# Shaping a nanobody interface against a YdhG-like domain

The target is a YdhG-like domain-containing protein from Bacillota.

Target sequence: MTIEKPKTFQEYIERQDETKKEYLYQMEALLKEVLPDAKEKISWGMPTFYMEKNIIHFAAFKTHIGIYPGAKAIDVFKEDLQEYSTSKGAIRIPYQDPLPKKLIQMIALWCYTNRKKEK

The site is mostly helical, with hydrophobic side chains bordered by charged, mainly acidic ones. The binder is a nanobody that approaches through its three variable loops, CDR1, CDR2 and CDR3.

Starting binder sequence: EVQLVESGGGVVQPGGSLRLSCAASGFSGMFPYDYWYRQAAGIERELIARIDLTNNPEYVDSVKGRFTISRDNSENTMYLQMNSLRAEDTGLYYCAKERPRRRRSGNVIWGQGTLVTVSS

Residues are numbered sequentially along each chain, without an antibody numbering scheme. All structures and binding effects here are computed estimates, which only experiments could confirm.

At the start, CDR1 lies over target Val76, Phe77, Lys102, Met106, Leu109 and Trp110. CDR2 meets target Glu33, Gln105 and Leu109, while the arginines of CDR3 pair with target Glu79, Asp80, Glu83 and Asp97. Each design makes one edit to the binder and is compared with its parent, the best design so far.

## CDR1 and the hydrophobic patch

The first edit is p.Pro32Ala, at a proline resting against target Lys102 and Met106. The modelled interface improves, and the edit is carried forward. Alanine keeps only the Met106 contact, but binder Met30 gains target Phe77 and Met106 as binder Phe27 lets go of them. Binder Ser28 now uses its backbone to hydrogen-bond to target Trp110. Removing the rigid ring probably lets the loop settle differently.

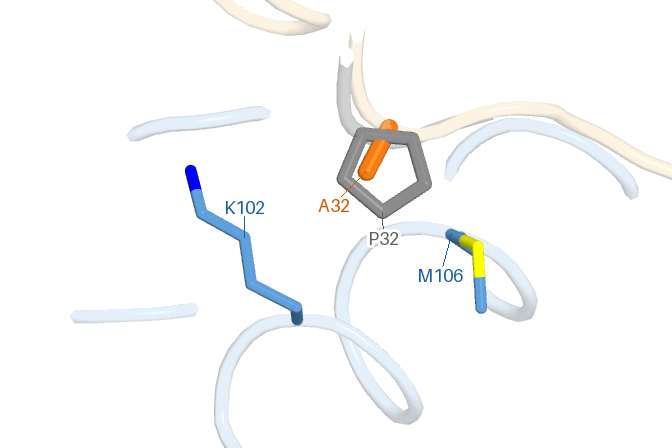
Close-up of p.Pro32Ala, with the old side chain gray, the new one orange, and target Lys102 and Met106 blue. The close-ups each come from a single predicted structure, whose polar contacts are dashed; some don't hold up in repeat predictions, and the text doesn't count them.

Next, p.Ser28Thr adds a methyl group to the serine whose backbone bonds to target Trp110. The modelled interface deteriorates sharply, and serine stays. The binder can no longer be placed reliably, so there are no new contacts to read, and any explanation is tentative. Branching beside the backbone may disturb the hydrogen bond.

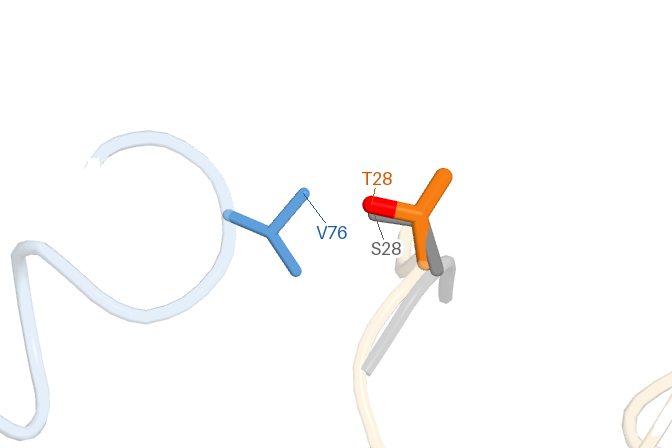
The p.Ser28Thr edit beside target Val76.

## Contacts across the three loops

In CDR2, p.Thr54Ile replaces a threonine that leans on target Glu33. The result is a large deterioration, with no dependable model of the complex. Isoleucine is bigger and lacks the hydroxyl, which may suit an acidic neighbour poorly.

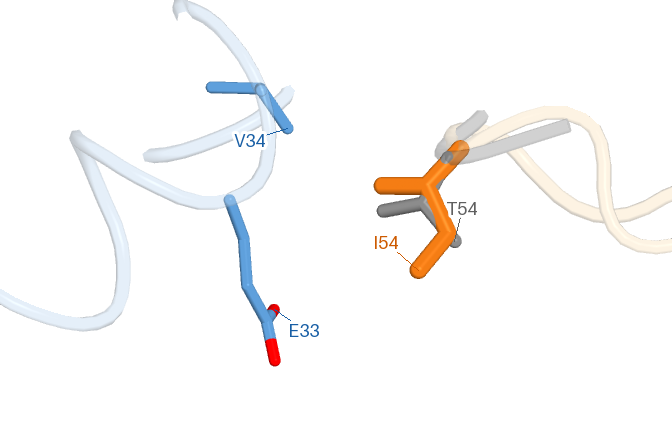
The p.Thr54Ile edit with target Glu33 and Val34.

In CDR3, p.Pro100Met changes a proline that now touches target Lys102. The modelled interface deteriorates badly, leaving the binder's position uncertain. Proline restricts its backbone, and a flexible methionine may fail to hold the neighbouring arginines in place.

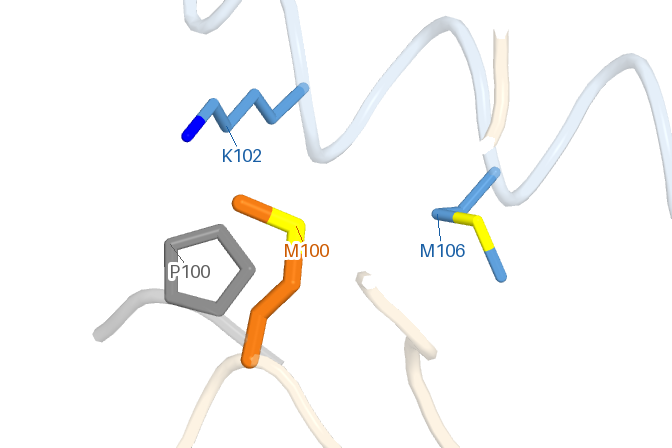
The p.Pro100Met edit near target Lys102 and Met106.

With p.Ala32Leu, a larger hydrophobic group replaces the alanine lying against target Met106. This design suffers a steep deterioration, so Ala32 remains. No trustworthy arrangement emerges, possibly because the loop has little room for a bigger side chain here.

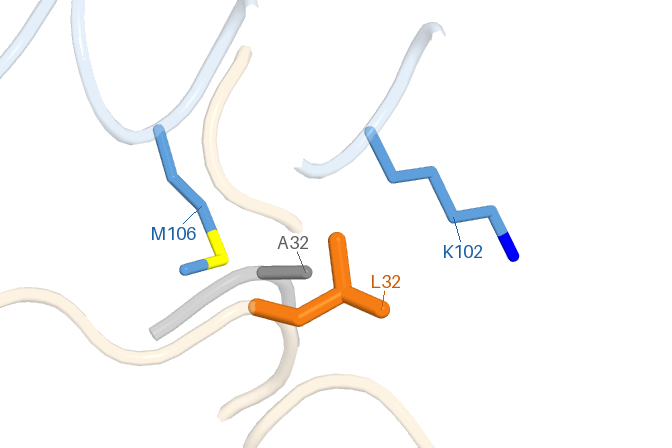
Target Lys102 and Met106 around p.Ala32Leu.

The edit p.Met30Trp alters a methionine nestled among target Phe77, Met106, Leu109 and Trp110. The modelled interface deteriorates greatly, and the new contacts cannot be assigned. The broad, rigid indole is plausibly too bulky for this patch.

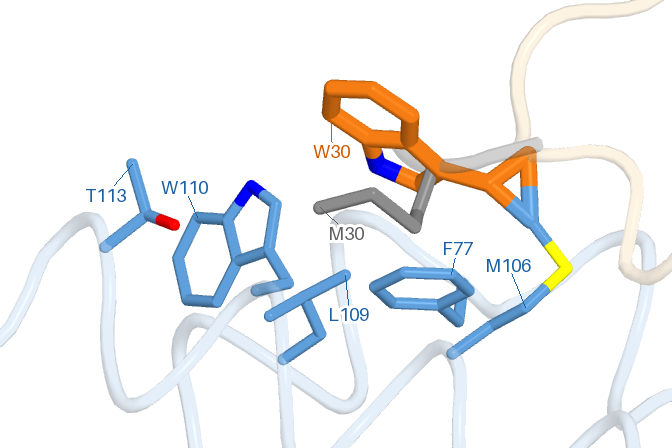
The p.Met30Trp edit among target Phe77, Met106, Leu109, Trp110 and Thr113.

Binder Arg103 lies against target Glu83, and p.Arg103Gln makes it a neutral amide. A large deterioration follows, without a credible placement of the binder. Glutamine can still form hydrogen bonds, but the lost positive charge and reach may matter beside this acidic edge.

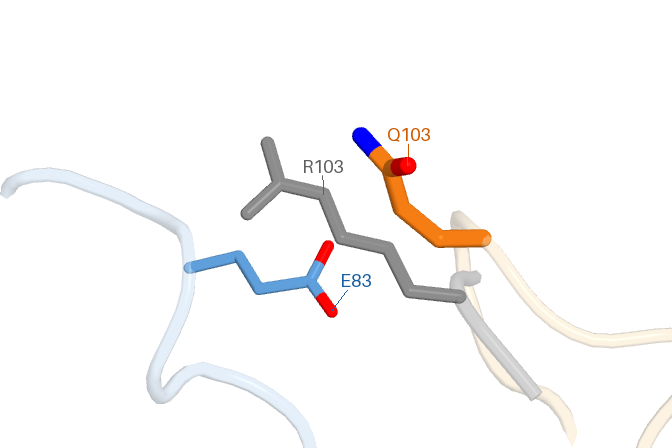
The p.Arg103Gln edit next to target Glu83.

In CDR1, p.Met30Leu puts a residue of similar volume in place of the methionine touching target Phe77, Met106, Leu109 and Trp110. The modelled interface deteriorates severely. The complex is too uncertain to inspect, but since leucine is also hydrophobic, the shape of its forked end is a plausible cause.

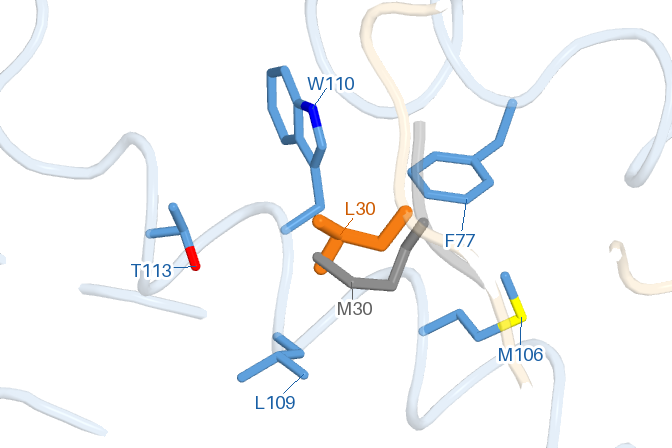
Target Phe77, Met106, Leu109, Trp110 and Thr113 around p.Met30Leu.

The edit p.Arg99Phe replaces an arginine that forms a salt bridge with target Asp80. Here the modelled interface deteriorates markedly, and its geometry is unresolved. A phenyl ring cannot pair with a carboxylate, so losing the bridge is the likely reason.

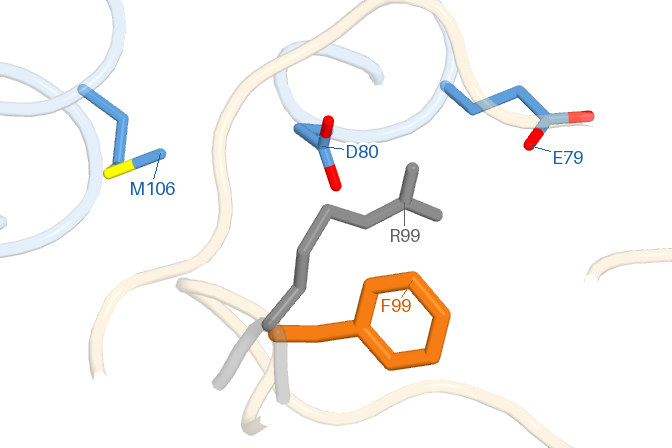
The p.Arg99Phe edit with target Glu79, Asp80 and Met106.

In p.Arg103His, an imidazole takes over from the arginine beside target Glu83. The deterioration is large, and the binder finds no well-defined position. Histidine is shorter and mostly uncharged at neutral pH, so it may lack the same things as glutamine.

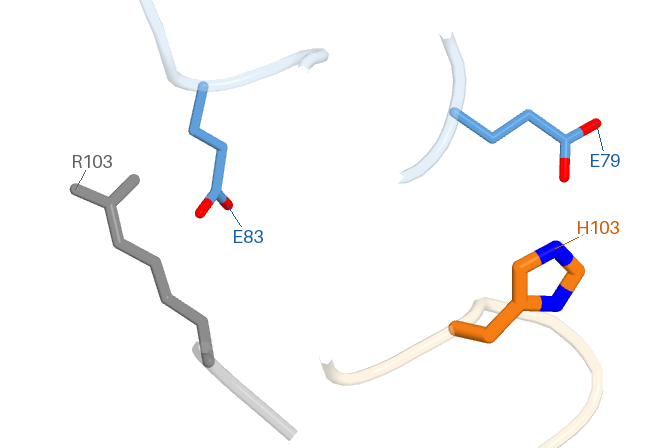
The p.Arg103His variant superimposed on the earlier design's pose, with target Glu79 and Glu83.

Binder Phe31 only grazes target Met106, and p.Phe31Val shrinks it. The modelled interface deteriorates heavily, with no reliable docking. So faint a contact does not explain this; the ring may instead support the binder's own loop.

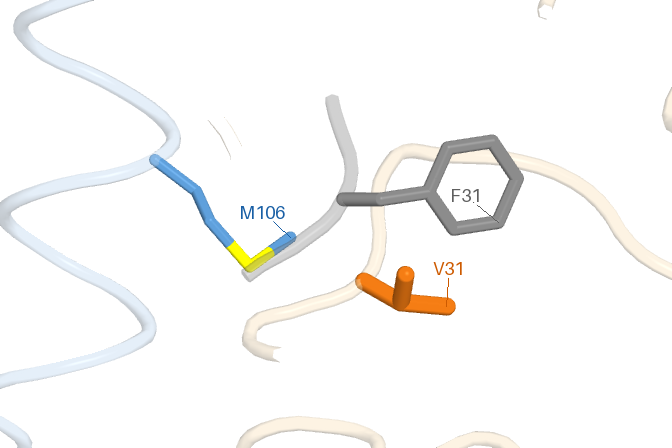
The p.Phe31Val edit beside target Met106.

In CDR2, p.Asn55Gly removes a side chain that has no lasting contact with the target. The modelled interface deteriorates sharply and becomes ill defined. Contacts offer no explanation, although glycine could loosen the loop that presents binder Leu53 and Thr54.

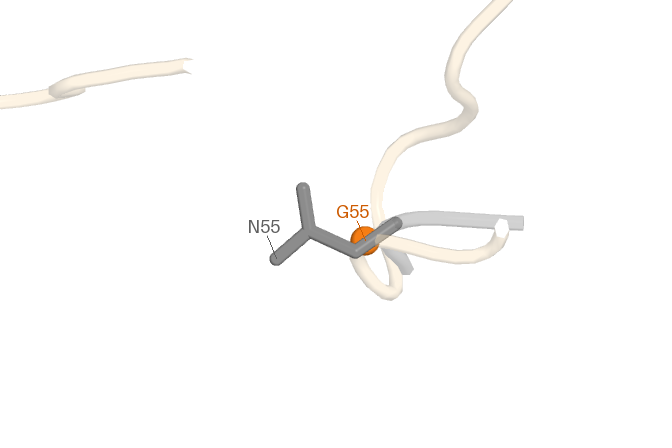
The p.Asn55Gly edit, with no target residue near enough to draw.

The edit p.Met30Ile introduces a side chain branched close to the backbone, where methionine meets target Phe77, Met106, Leu109 and Trp110. The modelled interface improves, and Ile30 joins Ala32 in the best design so far. Isoleucine keeps target Leu109 and Trp110 and gives up the others, while binder Phe27 regains target Phe77. Given how its isomer leucine fares, the position of the branch seems important, perhaps because it steadies the loop and leaves room for Phe27.

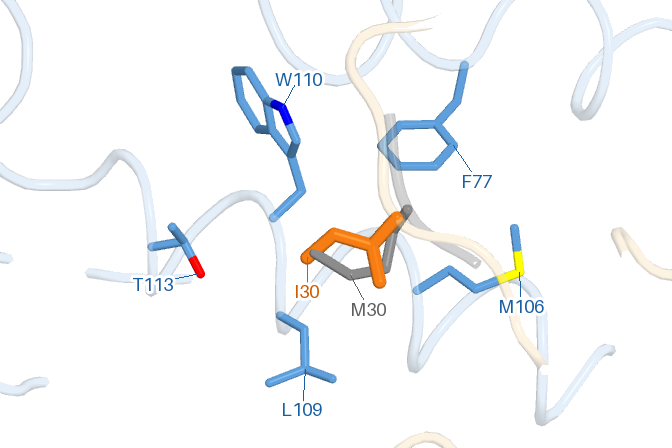
The p.Met30Ile edit among target Phe77, Met106, Leu109, Trp110 and Thr113.

## The charged rim and neighbouring loop positions

Binder Arg102 rests on target Glu83, and p.Arg102Tyr exchanges it for a neutral aromatic residue. The modelled interface deteriorates greatly, so arginine stays. No convincing complex results, which may reflect the loss of positive charge near target Glu83 and Asp97.

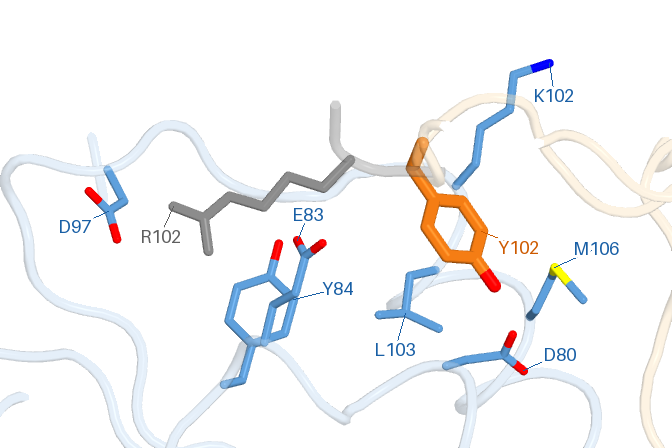
The p.Arg102Tyr edit with nearby target residues, including Asp80, Glu83, Tyr84 and Asp97.

With p.Ala32Asp, a negative charge replaces the methyl group touching target Met106. The outcome is a large deterioration. Aspartate does form a salt bridge with target Lys102, but it loses Met106, and binder Tyr33 loses its own contact with that lysine. The bridge apparently cannot repay the lost packing and the cost of stripping water from a carboxylate.

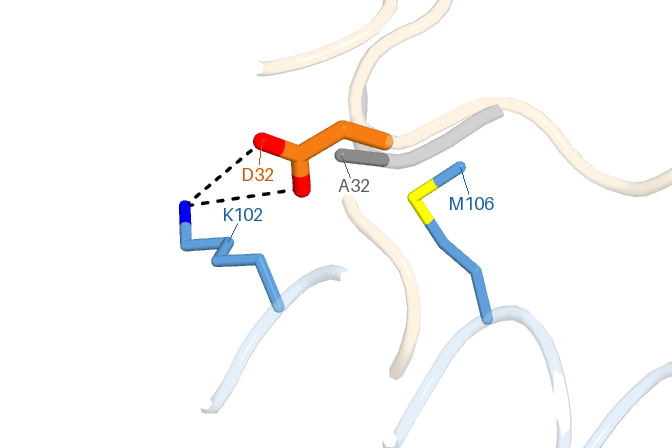
The p.Ala32Asp edit with target Lys102 and Met106.

The edit p.Phe31Pro substitutes proline for the ring that brushes target Met106. The modelled interface deteriorates steeply, and the binder's placement is doubtful. As with valine, target contacts say little. Both edits remove an aromatic ring that may brace CDR1, and proline also constrains the backbone.

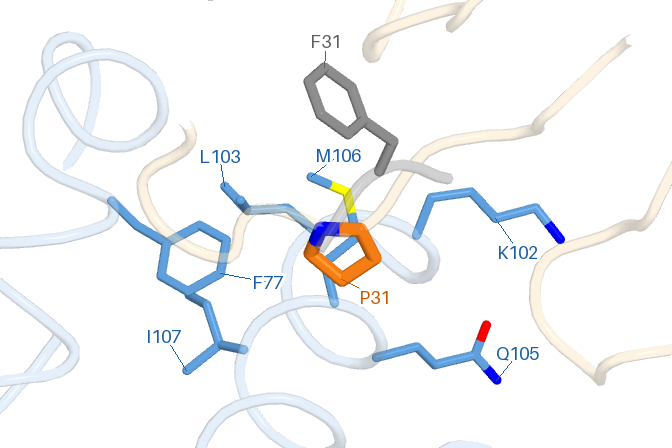
The p.Phe31Pro variant superimposed on the earlier design's pose, with target residues including Phe77, Lys102 and Met106.

In p.Thr54Arg, a long, positive side chain replaces the threonine against target Glu33. A severe deterioration follows. Arginine still touches the glutamate but forms no salt bridge, so the contacts leave the drop unexplained. Together with isoleucine, it suggests a preference for a small polar residue.

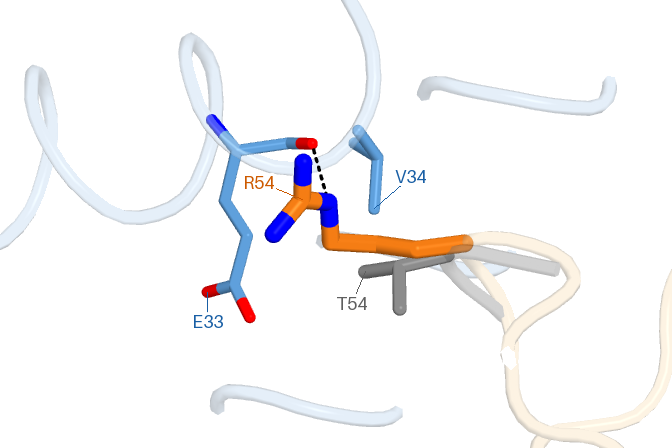
Target Glu33 and Val34 beside p.Thr54Arg.

Binder Gly29 skims target Val76, Phe77 and Trp110, and p.Gly29Glu gives it an acidic side chain. The modelled interface deteriorates badly, yielding no interpretable contacts. Glutamate probably brings bulk and charge into a tight hydrophobic spot, and the loop may also need glycine's backbone freedom.

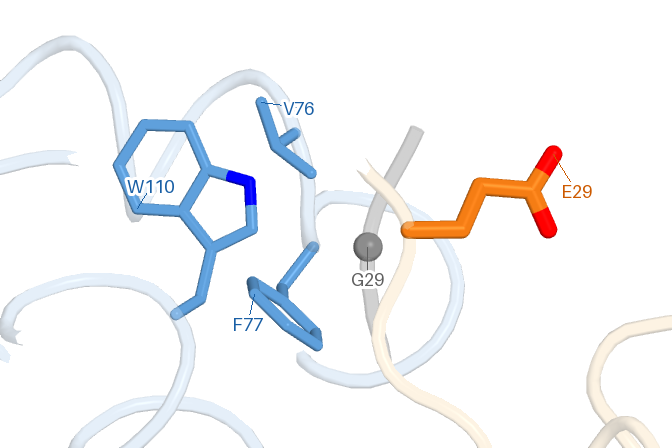
The p.Gly29Glu edit near target Val76, Phe77 and Trp110.

In CDR3, p.Asn107Leu replaces an asparagine that makes no persistent target contact. The modelled interface improves, and the edit is kept. Leucine makes no such contact either, so direct interactions do not account for the gain. It may help CDR3 sit against the rest of the nanobody.

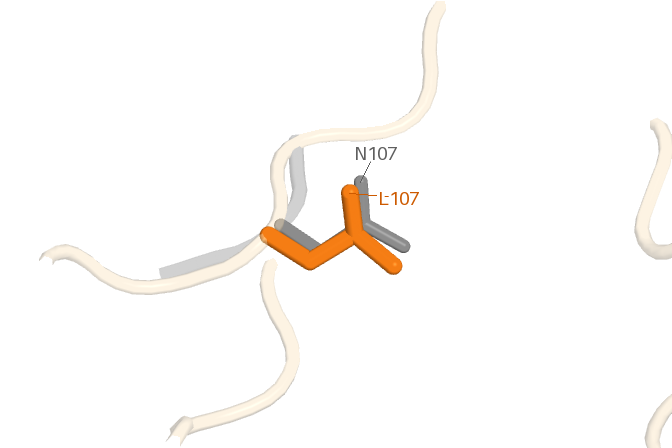
The p.Asn107Leu edit, with no target residue close enough to show.

## The interface as a whole

The best design overall combines p.Pro32Ala, p.Met30Ile and p.Asn107Leu. Its modelled interface improves greatly on the start, although confidence in the predicted interface is only moderate.

Final binder sequence: EVQLVESGGGVVQPGGSLRLSCAASGFSGIFAYDYWYRQAAGIERELIARIDLTNNPEYVDSVKGRFTISRDNSENTMYLQMNSLRAEDTGLYYCAKERPRRRRSGLVIWGQGTLVTVSS

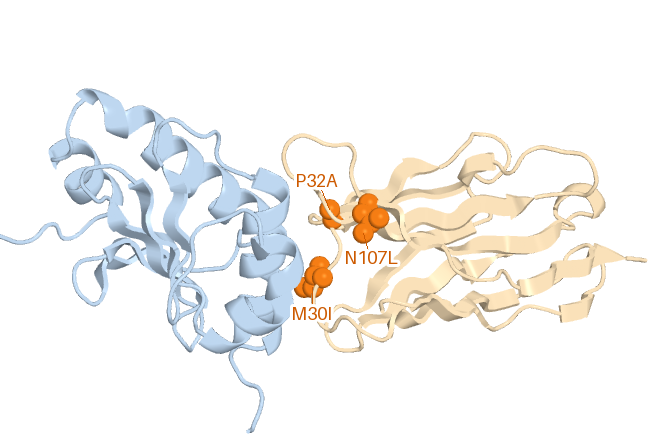
The whole final complex, with the target pale blue, the binder pale orange, and side chains that differ from the start as orange spheres.

On the hydrophobic patch, the predictions favor a closely fitted CDR1. Binder Ile30 lies on target Leu109 and Trp110, and the small Ala32 on target Met106. Binder Phe27 meets target Phe77, binder Tyr33 meets target Lys102, and the backbone of binder Ser28 bonds to target Trp110. In CDR2, hydrophobic Leu53 covers target Gln105 and Met106, with the small, polar Thr54 preferred beside target Glu33.

Along the acidic rim, the predictions favor arginines in CDR3. Binder Arg99 pairs with target Asp80, Arg102 with target Asp97, and Arg104 with target Glu83. Binder Arg102 also touches target Tyr84 and hydrogen-bonds to the backbone of target Glu83, while the rigid binder Pro100 sits against target Lys102, Leu103 and Met106. Binder Arg103 is preferred to both replacements tried, though it is not among the final contacts, and leucine is preferred to asparagine at binder position 107.

The predictions argue against neutralizing the tested arginines, enlarging binder Ser28, Gly29, Ala32 or Thr54, and treating hydrophobic residues at position 30 as interchangeable. They also favor keeping binder Phe31 and Asn55, which make little or no target contact but may hold their loops in shape.